Mutating a nanobody against a bacterial single-stranded DNA-binding protein

The target is a bacterial single-stranded DNA-binding protein: MAIQTQQSFSGFVASDPQLSRTENGDARLYMKVGKEHYRQEQDGSFTQLETTFHHLVAFKAAAEQGHERLAKGDKVIADGYVREYSYQRDGQNVEGEEFVARRLGHD

The starting nanobody, numbered sequentially like the target, is: QVQLVESGGGSVQAGGSLRLSCAASGSVSDILATGWYRQAPGKQRELVAAILFNGKTYYADFVKGRFTISRDNAKNTVYLQMNSLKPEDTAVYYCKATTMGDTPLSGRENYWGQGTQVTVSS

This is the structural model for those sequences.
Amino acid sequence: MAIQTQQSFSGFVASDPQLSRTENGDARLYMKVGKEHYRQEQDGSFTQLETTFHHLVAFKAAAEQGHERLAKGDKVIADGYVREYSYQRDGQNVEGEEFVARRLGHD
Amino acid sequence: QVQLVESGGGSVQAGGSLRLSCAASGSVSDILATGWYRQAPGKQRELVAAILFNGKTYYADFVKGRFTISRDNAKNTVYLQMNSLKPEDTAVYYCKATTMGDTPLSGRENYWGQGTQVTVSS
């Protein structure tokens, strides 16, 4: 069996995690996450660039554990995948994305 | 929806100081970051400084310790204290707030103020 890999996200929690239920009764976590970006300068120092913000969702045990353990401001690491979606709004196509975390925790 | 109102611009001699204010109203709890940008005639708008919801700040390299961004949460107002002003700082300064709604279908939205002129004469 080949080594299986996942995408990862590392950043910080940018909103209070919200726990809800899907139609099937599974736990669902929603939170905003932020990612810091840096540029290394010639003198070895780092300059912080603009922080980006993203949607993160988790389900089932990961959702329940994430809601119990994570708070706004915490550093977070997750493995999972990016889900892209599109929809119509006022005749315009709107695209978005979210990170679907299979596992997440404090970084 | 977020509305931003800047104030505090004006004219000053080189070496002087100004304090800009950006008062936010509307859905202010959705604000993740607030920043100051500037645009001189014929140039692109550039970041000056920003402050995140958690109080973390960052500054463009040209600031070099001369400017300080801060926030008063009770007034929903972000300040830019500009010291040791140079003629090169002459520009229109804009406040920008970045929000993102609570649902996965909500996009990231940027709201801009009207701008306030800063003029530094030598």

Every structure and binding outcome here comes from computation, not experiment.

The first step is p.Leu32Phe in CDR1, and the modelled complex seems far more loosely bound. Binder Leu32 rests against target Lys32 and Phe53, whereas the mutant cannot be placed reliably. A rigid ring may be too bulky here. The starting design remains the parent sequence.

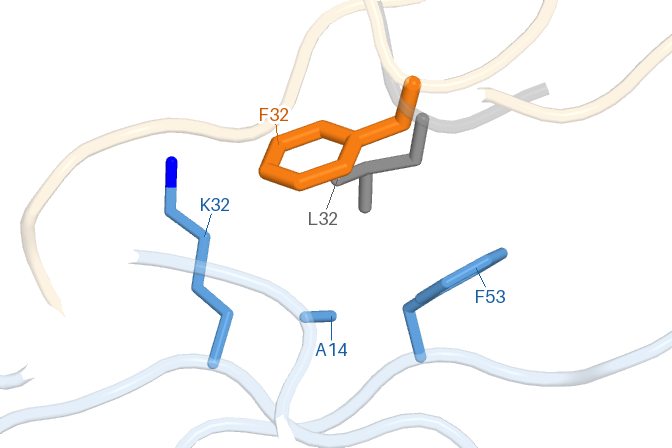
The site of p.Leu32Phe beside target Lys32 and Phe53, with the old side chain gray, the new one orange and target residues blue. Dashes in these pictures mark polar contacts in a single prediction; the text follows the consensus of the predictions, so the two can differ.

After p.Ala33Phe in CDR1 and p.Asn54Ser in CDR2, the binder is predicted to hold on more loosely than the parent sequence does. Binder Ala33 only grazes target Phe53, as binder Asn54 does target Phe12. With no dependable model of the double mutant, neither change can be singled out, and both are dropped.

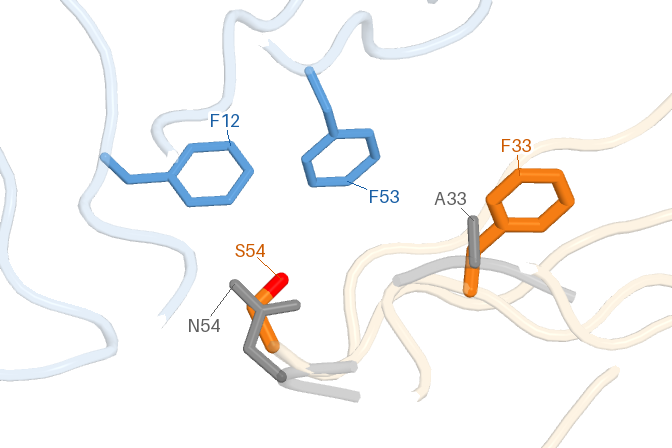
The sites of p.Ala33Phe and p.Asn54Ser, with target Phe12 and Phe53.

Predicted affinity following p.Pro104Ser in CDR3 is maintained. Like the proline, the serine touches target Tyr30 and makes a backbone hydrogen bond to Tyr85. It also reaches target His55 and hydrogen-bonds to Arg28 and Glu98, but these bonds may merely replace ones to water. The proline stays.

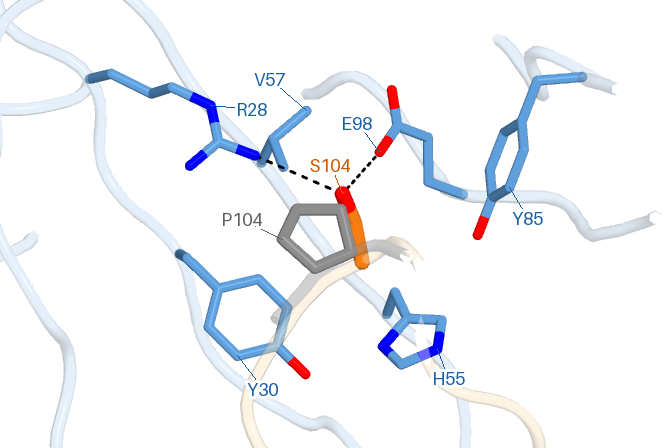
The site of p.Pro104Ser, with target Arg28, Tyr30, His55, Tyr85 and Glu98.

With p.Arg108Glu in CDR3, the modelled complex seems far more tightly bound. The arginine only brushes target Thr52 and Phe53, while the glutamate lies against Phe53 and hydrogen-bonds to its backbone. A carboxylate is a good partner for an exposed backbone amide, which may explain the gain. Elsewhere, binder Pro104 settles against target Tyr85 and binder Asp61 no longer sits near the like charge of target Glu41, although binder Gly101 loses a backbone bond to target Tyr30. This becomes the parent sequence.

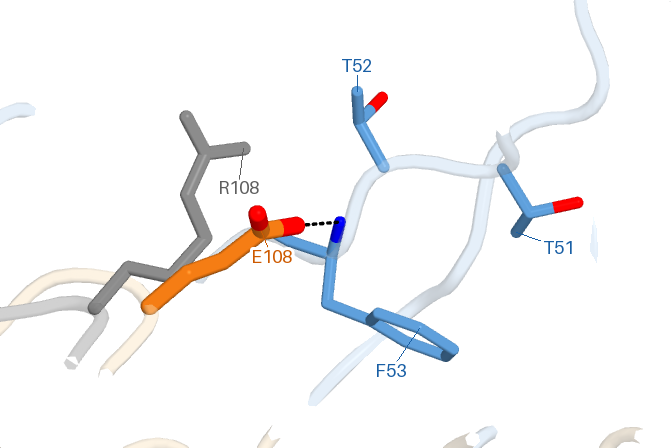
The site of p.Arg108Glu, with target Thr51, Thr52 and Phe53.

After p.Pro104Arg, the binder is expected to hold on about as tightly as the parent sequence does. The proline here contacts target Tyr85 and Glu98. Arginine keeps Tyr85 and forms a salt bridge with Glu98, but also approaches target Arg28 and Arg83, so attraction and repulsion plausibly cancel. It is not kept.

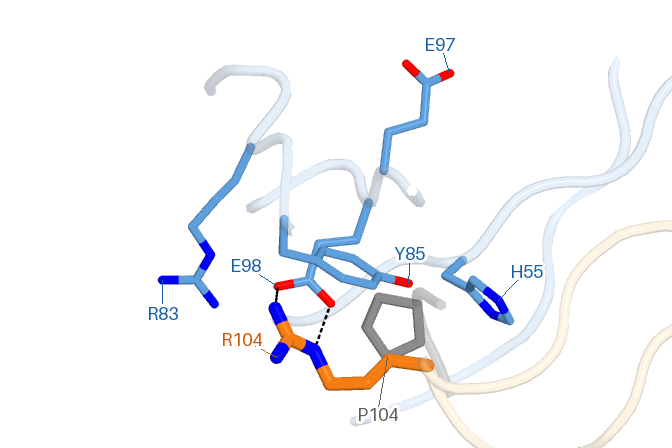
The site of p.Pro104Arg, with target Arg83, Tyr85 and Glu98.

Computed affinity following p.Thr103Gln and p.Leu105Ile, both in CDR3, is essentially unchanged. The glutamine trades a backbone bond to target His55 for contact with Tyr30 and His55 and a hydrogen bond to Glu98. The isoleucine only skims target Tyr85 and Tyr87, where leucine sits snugly. A gain may be offsetting a loss, and neither mutation is retained.

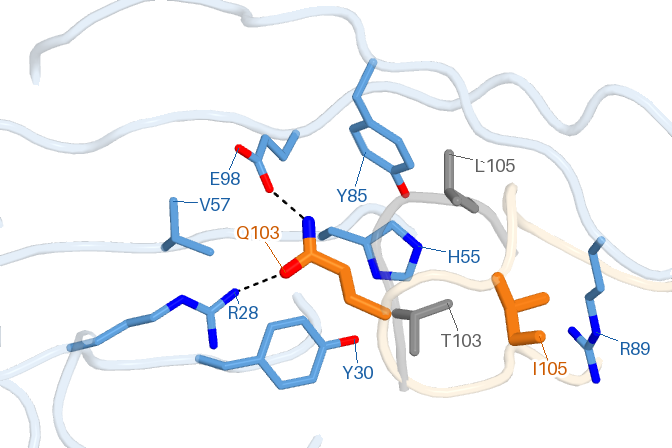
The sites of p.Thr103Gln and p.Leu105Ile, with target Tyr30, His55, Tyr85 and Glu98.

With p.Pro104Val, the modelled complex seems just as tightly bound. Valine preserves the contacts with target Tyr85 and Glu98 and adds His55. The position appears indifferent to quite varied side chains, and the parent sequence stands.

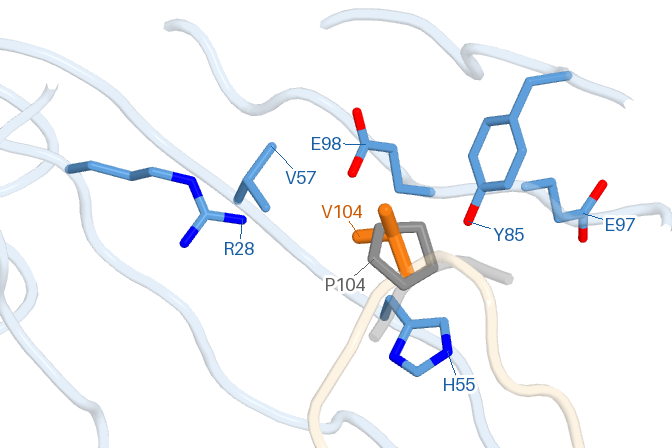
The site of p.Pro104Val, with target His55, Tyr85 and Glu98.

After p.Leu32Phe together with p.Pro104Ser, the binder is predicted to hold on far more loosely. No trustworthy arrangement emerges to replace the contacts of binder Leu32 with target Phe53 and binder Pro104 with target Tyr85 and Glu98. On the starting design the serine alone was harmless and the phenylalanine alone damaging, so the ring is the likely cause. Both are discarded.

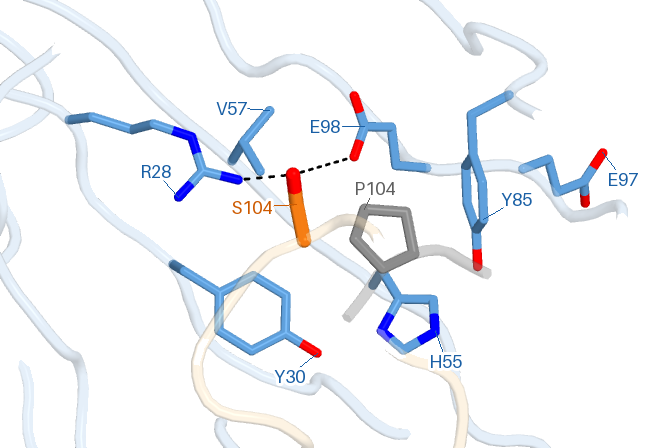
The site of p.Pro104Ser, with target Tyr30, His55, Tyr85 and Glu98.

Predicted affinity following p.Leu32Tyr and p.Leu105Ser decreases sharply, and the binder's placement is uncertain. Tyrosine puts another ring where leucine meets target Phe53, while serine removes the hydrophobic surface offered to target Tyr85 and Tyr87. Either could be responsible, and neither goes forward.

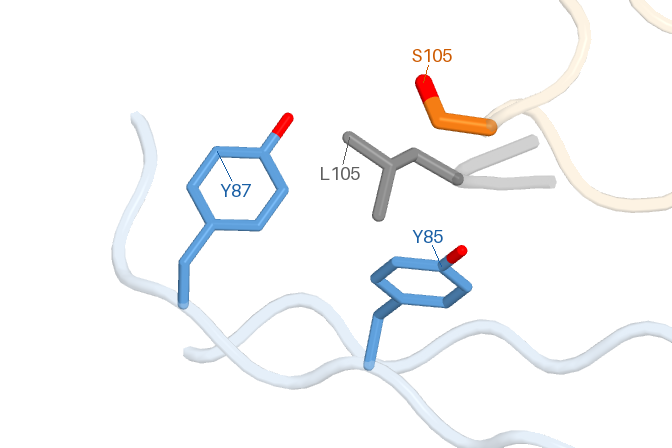
The site of p.Leu105Ser, with target Tyr85 and Tyr87 and the variant superposed on the earlier design's pose.

With p.Met100Arg and p.Pro104Arg in CDR3, the modelled complex seems far more loosely bound. Binder Met100 nestles among target Lys32, Phe53, His54 and His55. In the mutant the binder shifts, leaving Arg100 against target Ser15 and Arg104 beside target Arg28, and binder Asp102 loses its salt bridge to target Lys32. Since p.Pro104Arg alone was neutral, the likely trouble is a positive charge in an aromatic site bordered by lysine. The pair is dropped.

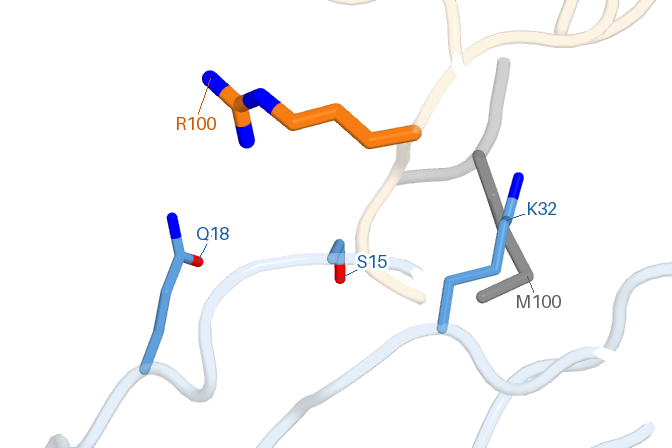
The site of p.Met100Arg, with target Ser15, Gln18 and Lys32 and the old binder superposed on the new pose.

After p.Tyr58Asn in CDR2, the binder is expected to hold on about as tightly as before. The tyrosine spans target Gln48, Leu49 and Glu50 and hydrogen-bonds to the Thr51 backbone. Asparagine covers only Gln48 but bonds to the Leu49 backbone, while binder Asp61 gains a hydrogen bond to target Thr47, albeit near Glu41. The new bonds may make up for the lost ring. Tyrosine stays.

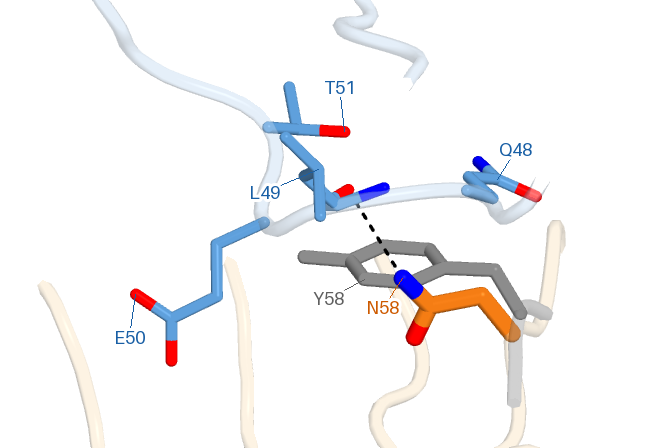
The site of p.Tyr58Asn, with target Gln48, Leu49, Glu50 and Thr51.

Computed affinity following p.Leu52Met in CDR2 decreases. The leucine touches target Phe12 and Thr51, whereas methionine keeps Thr51 but exchanges Phe12 for target Phe53. The branched side chain seems the better fit and is retained.

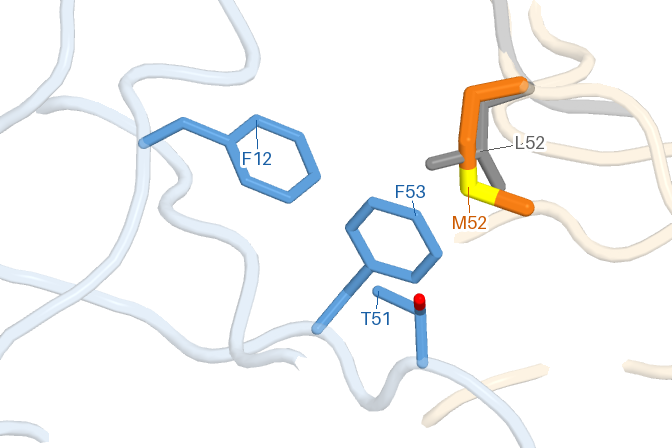
The site of p.Leu52Met, with target Phe12, Thr51 and Phe53.

With p.Met100Leu, the modelled complex seems more tightly bound. Leucine makes the same contacts with target Lys32, Phe53, His54 and His55, including the backbone bond to Lys32, and binder Glu108 actually loses its packing against target Phe53. The contacts therefore do not explain the gain, though a less flexible hydrophobic side chain may cost less to hold in place. This is the new parent sequence.

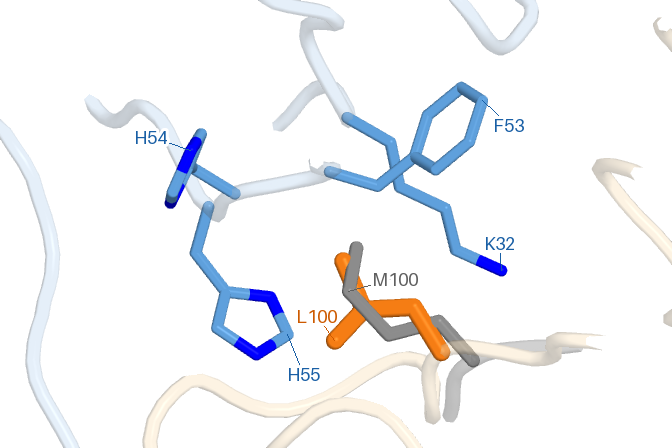
The site of p.Met100Leu, with target Lys32, Phe53, His54 and His55.

After p.Asn54Phe and p.Thr103Asp, the binder is predicted to hold on more tightly than the parent sequence does. Binder Asn54 has no consistent partner, while phenylalanine meets target Phe12, and the aspartate preserves threonine's backbone bond to target His55. Binder Leu52 and Phe53 pick up target Thr51 and Gly73, respectively, as binder Pro104 leaves target Tyr85 and Glu98. The added aromatic contact is a plausible benefit, but neither mutation is tested alone. Both enter the parent sequence.

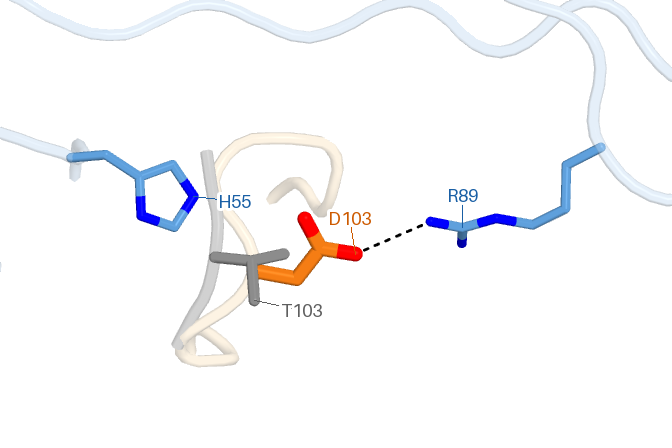
The site of p.Thr103Asp, with target His55 and Arg89.

Predicted affinity following p.Thr98Ile in CDR3 decreases. The threonine hardly reaches target Phe53, while isoleucine presses against it and Glu50, and binder Phe53 loses target Gly73. The extra bulk may nudge the binder out of place or crowd a charged group, so threonine stays.

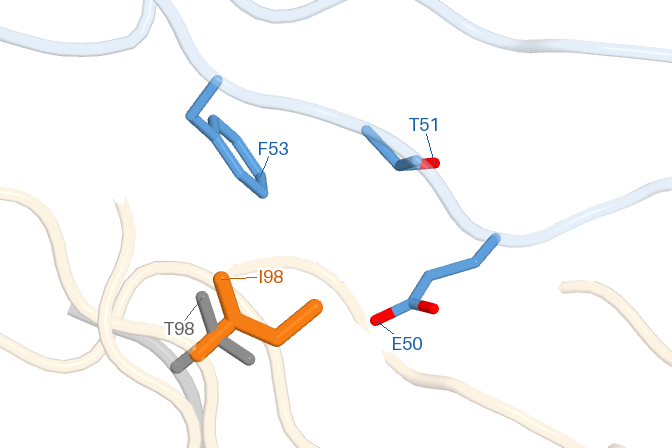
The site of p.Thr98Ile, with target Glu50, Thr51 and Phe53.

With p.Phe53Trp in CDR2, the modelled complex seems far more loosely bound. The binder's phenylalanine fits among target Phe12, Ala14, Lys72 and Gly73. Tryptophan gains a hydrogen bond to the Ala14 backbone but gives up Phe12 and Gly73, and binder Leu52 loses target Thr51. The larger ring probably cannot seat properly, and it is not kept.

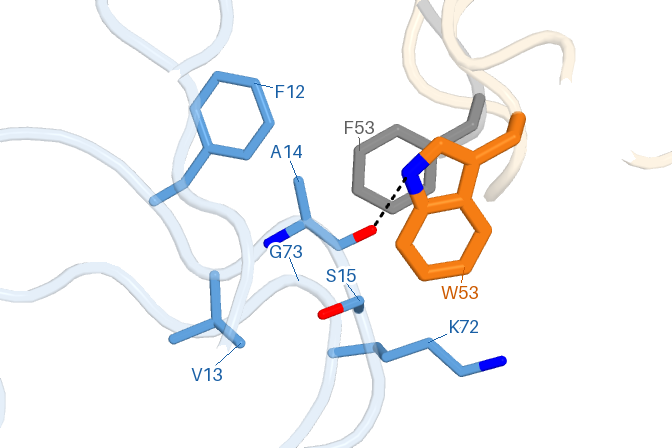
The site of p.Phe53Trp, with target Phe12, Ala14, Lys72 and Gly73.

After p.Tyr58Asn on the current parent sequence, the binder is expected to hold on more loosely. Asparagine keeps target Gln48 and loses the bond to the Thr51 backbone, this time without a replacement at Leu49, and binder Phe53 loses target Gly73. The mutation's earlier neutrality apparently depended on its context. Tyrosine is retained.

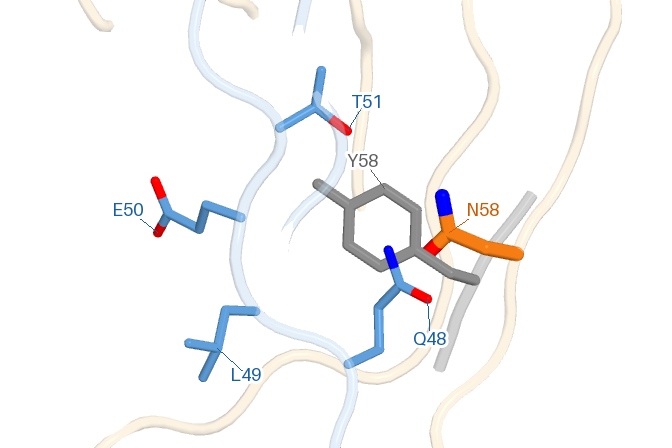
The site of p.Tyr58Asn, with target Gln48, Leu49, Glu50 and Thr51.

Computed affinity following p.Leu105Phe is maintained. Phenylalanine lies against target Tyr85 and Tyr87, as leucine does, and extends to Val94. There seems to be room for a ring but no reward for it, so leucine stays.

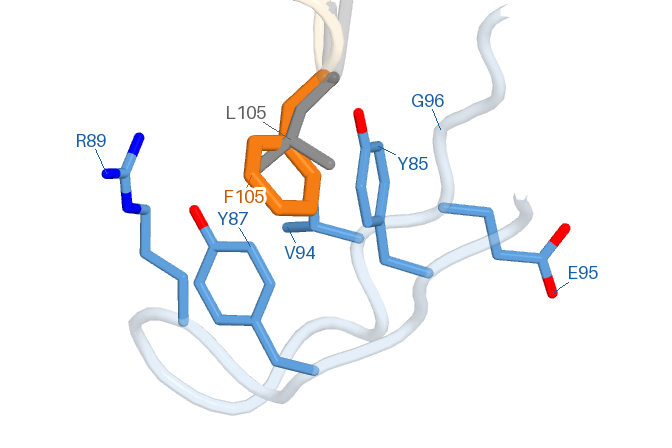
The site of p.Leu105Phe, with target Tyr85, Tyr87 and Val94.

With p.Leu52Ser and p.Tyr58Leu, the modelled complex seems far more loosely bound. The serine has no lasting contact where leucine touched target Phe12 and Thr51, and the leucine at 58 keeps target Gln48 but loses the hydrogen bond to Thr51. Binder Phe53 also loses target Gly73. Both mutations may contribute, and neither is adopted.

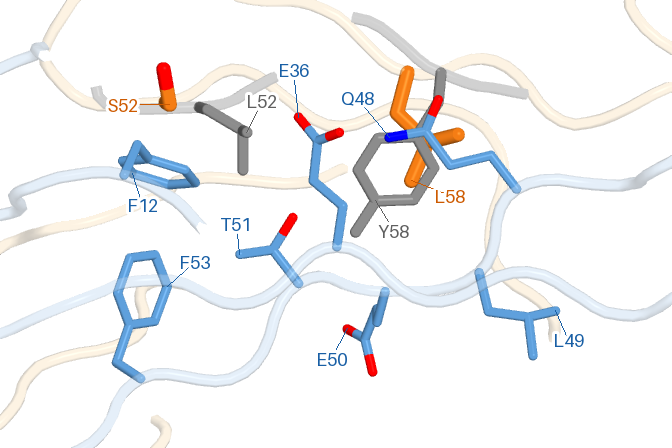
The sites of p.Leu52Ser and p.Tyr58Leu, with target Phe12, Gln48 and Thr51.

The best design carries p.Asn54Phe, p.Met100Leu, p.Thr103Asp and p.Arg108Glu. Its interface is confidently modelled, and it is predicted to bind far more tightly than the starting nanobody: QVQLVESGGGSVQAGGSLRLSCAASGSVSDILATGWYRQAPGKQRELVAAILFFGKTYYADFVKGRFTISRDNAKNTVYLQMNSLKPEDTAVYYCKATTLGDDPLSGEENYWGQGTQVTVSS

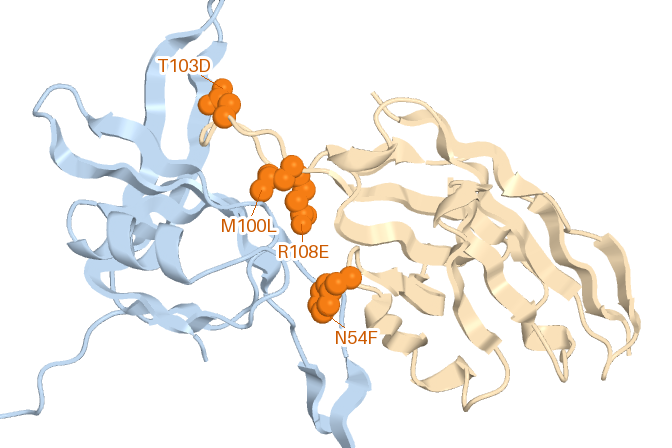
The final complex, with the target pale blue, the binder pale orange and the side chains that differ from the start as orange spheres.

The predictions favor closely fitted hydrophobic side chains on two patches of this target. Around target Lys32, Phe53, His54 and His55, they prefer leucine at binder positions 32 and 100, with small residues left at 33 and 98. Around target Phe12, they prefer binder Leu52 and Phe53, along with Phe54, which arrived together with Asp103. Leucine or phenylalanine at binder position 105 covers target Tyr85 and Tyr87, while position 104 is permissive.

Among polar contacts, the predictions favor binder Glu108 bonding to the backbone of target Phe53 and binder Tyr58 to that of target Thr51. Binder Lys56, Lys96 and Asp102 form salt bridges with target Glu36, Glu50 and Lys32, respectively, although none is tested by mutation. The changes to avoid are a ring at binder position 32, tryptophan at 53, arginine at 100, isoleucine at 98, and giving up Leu52 or Tyr58.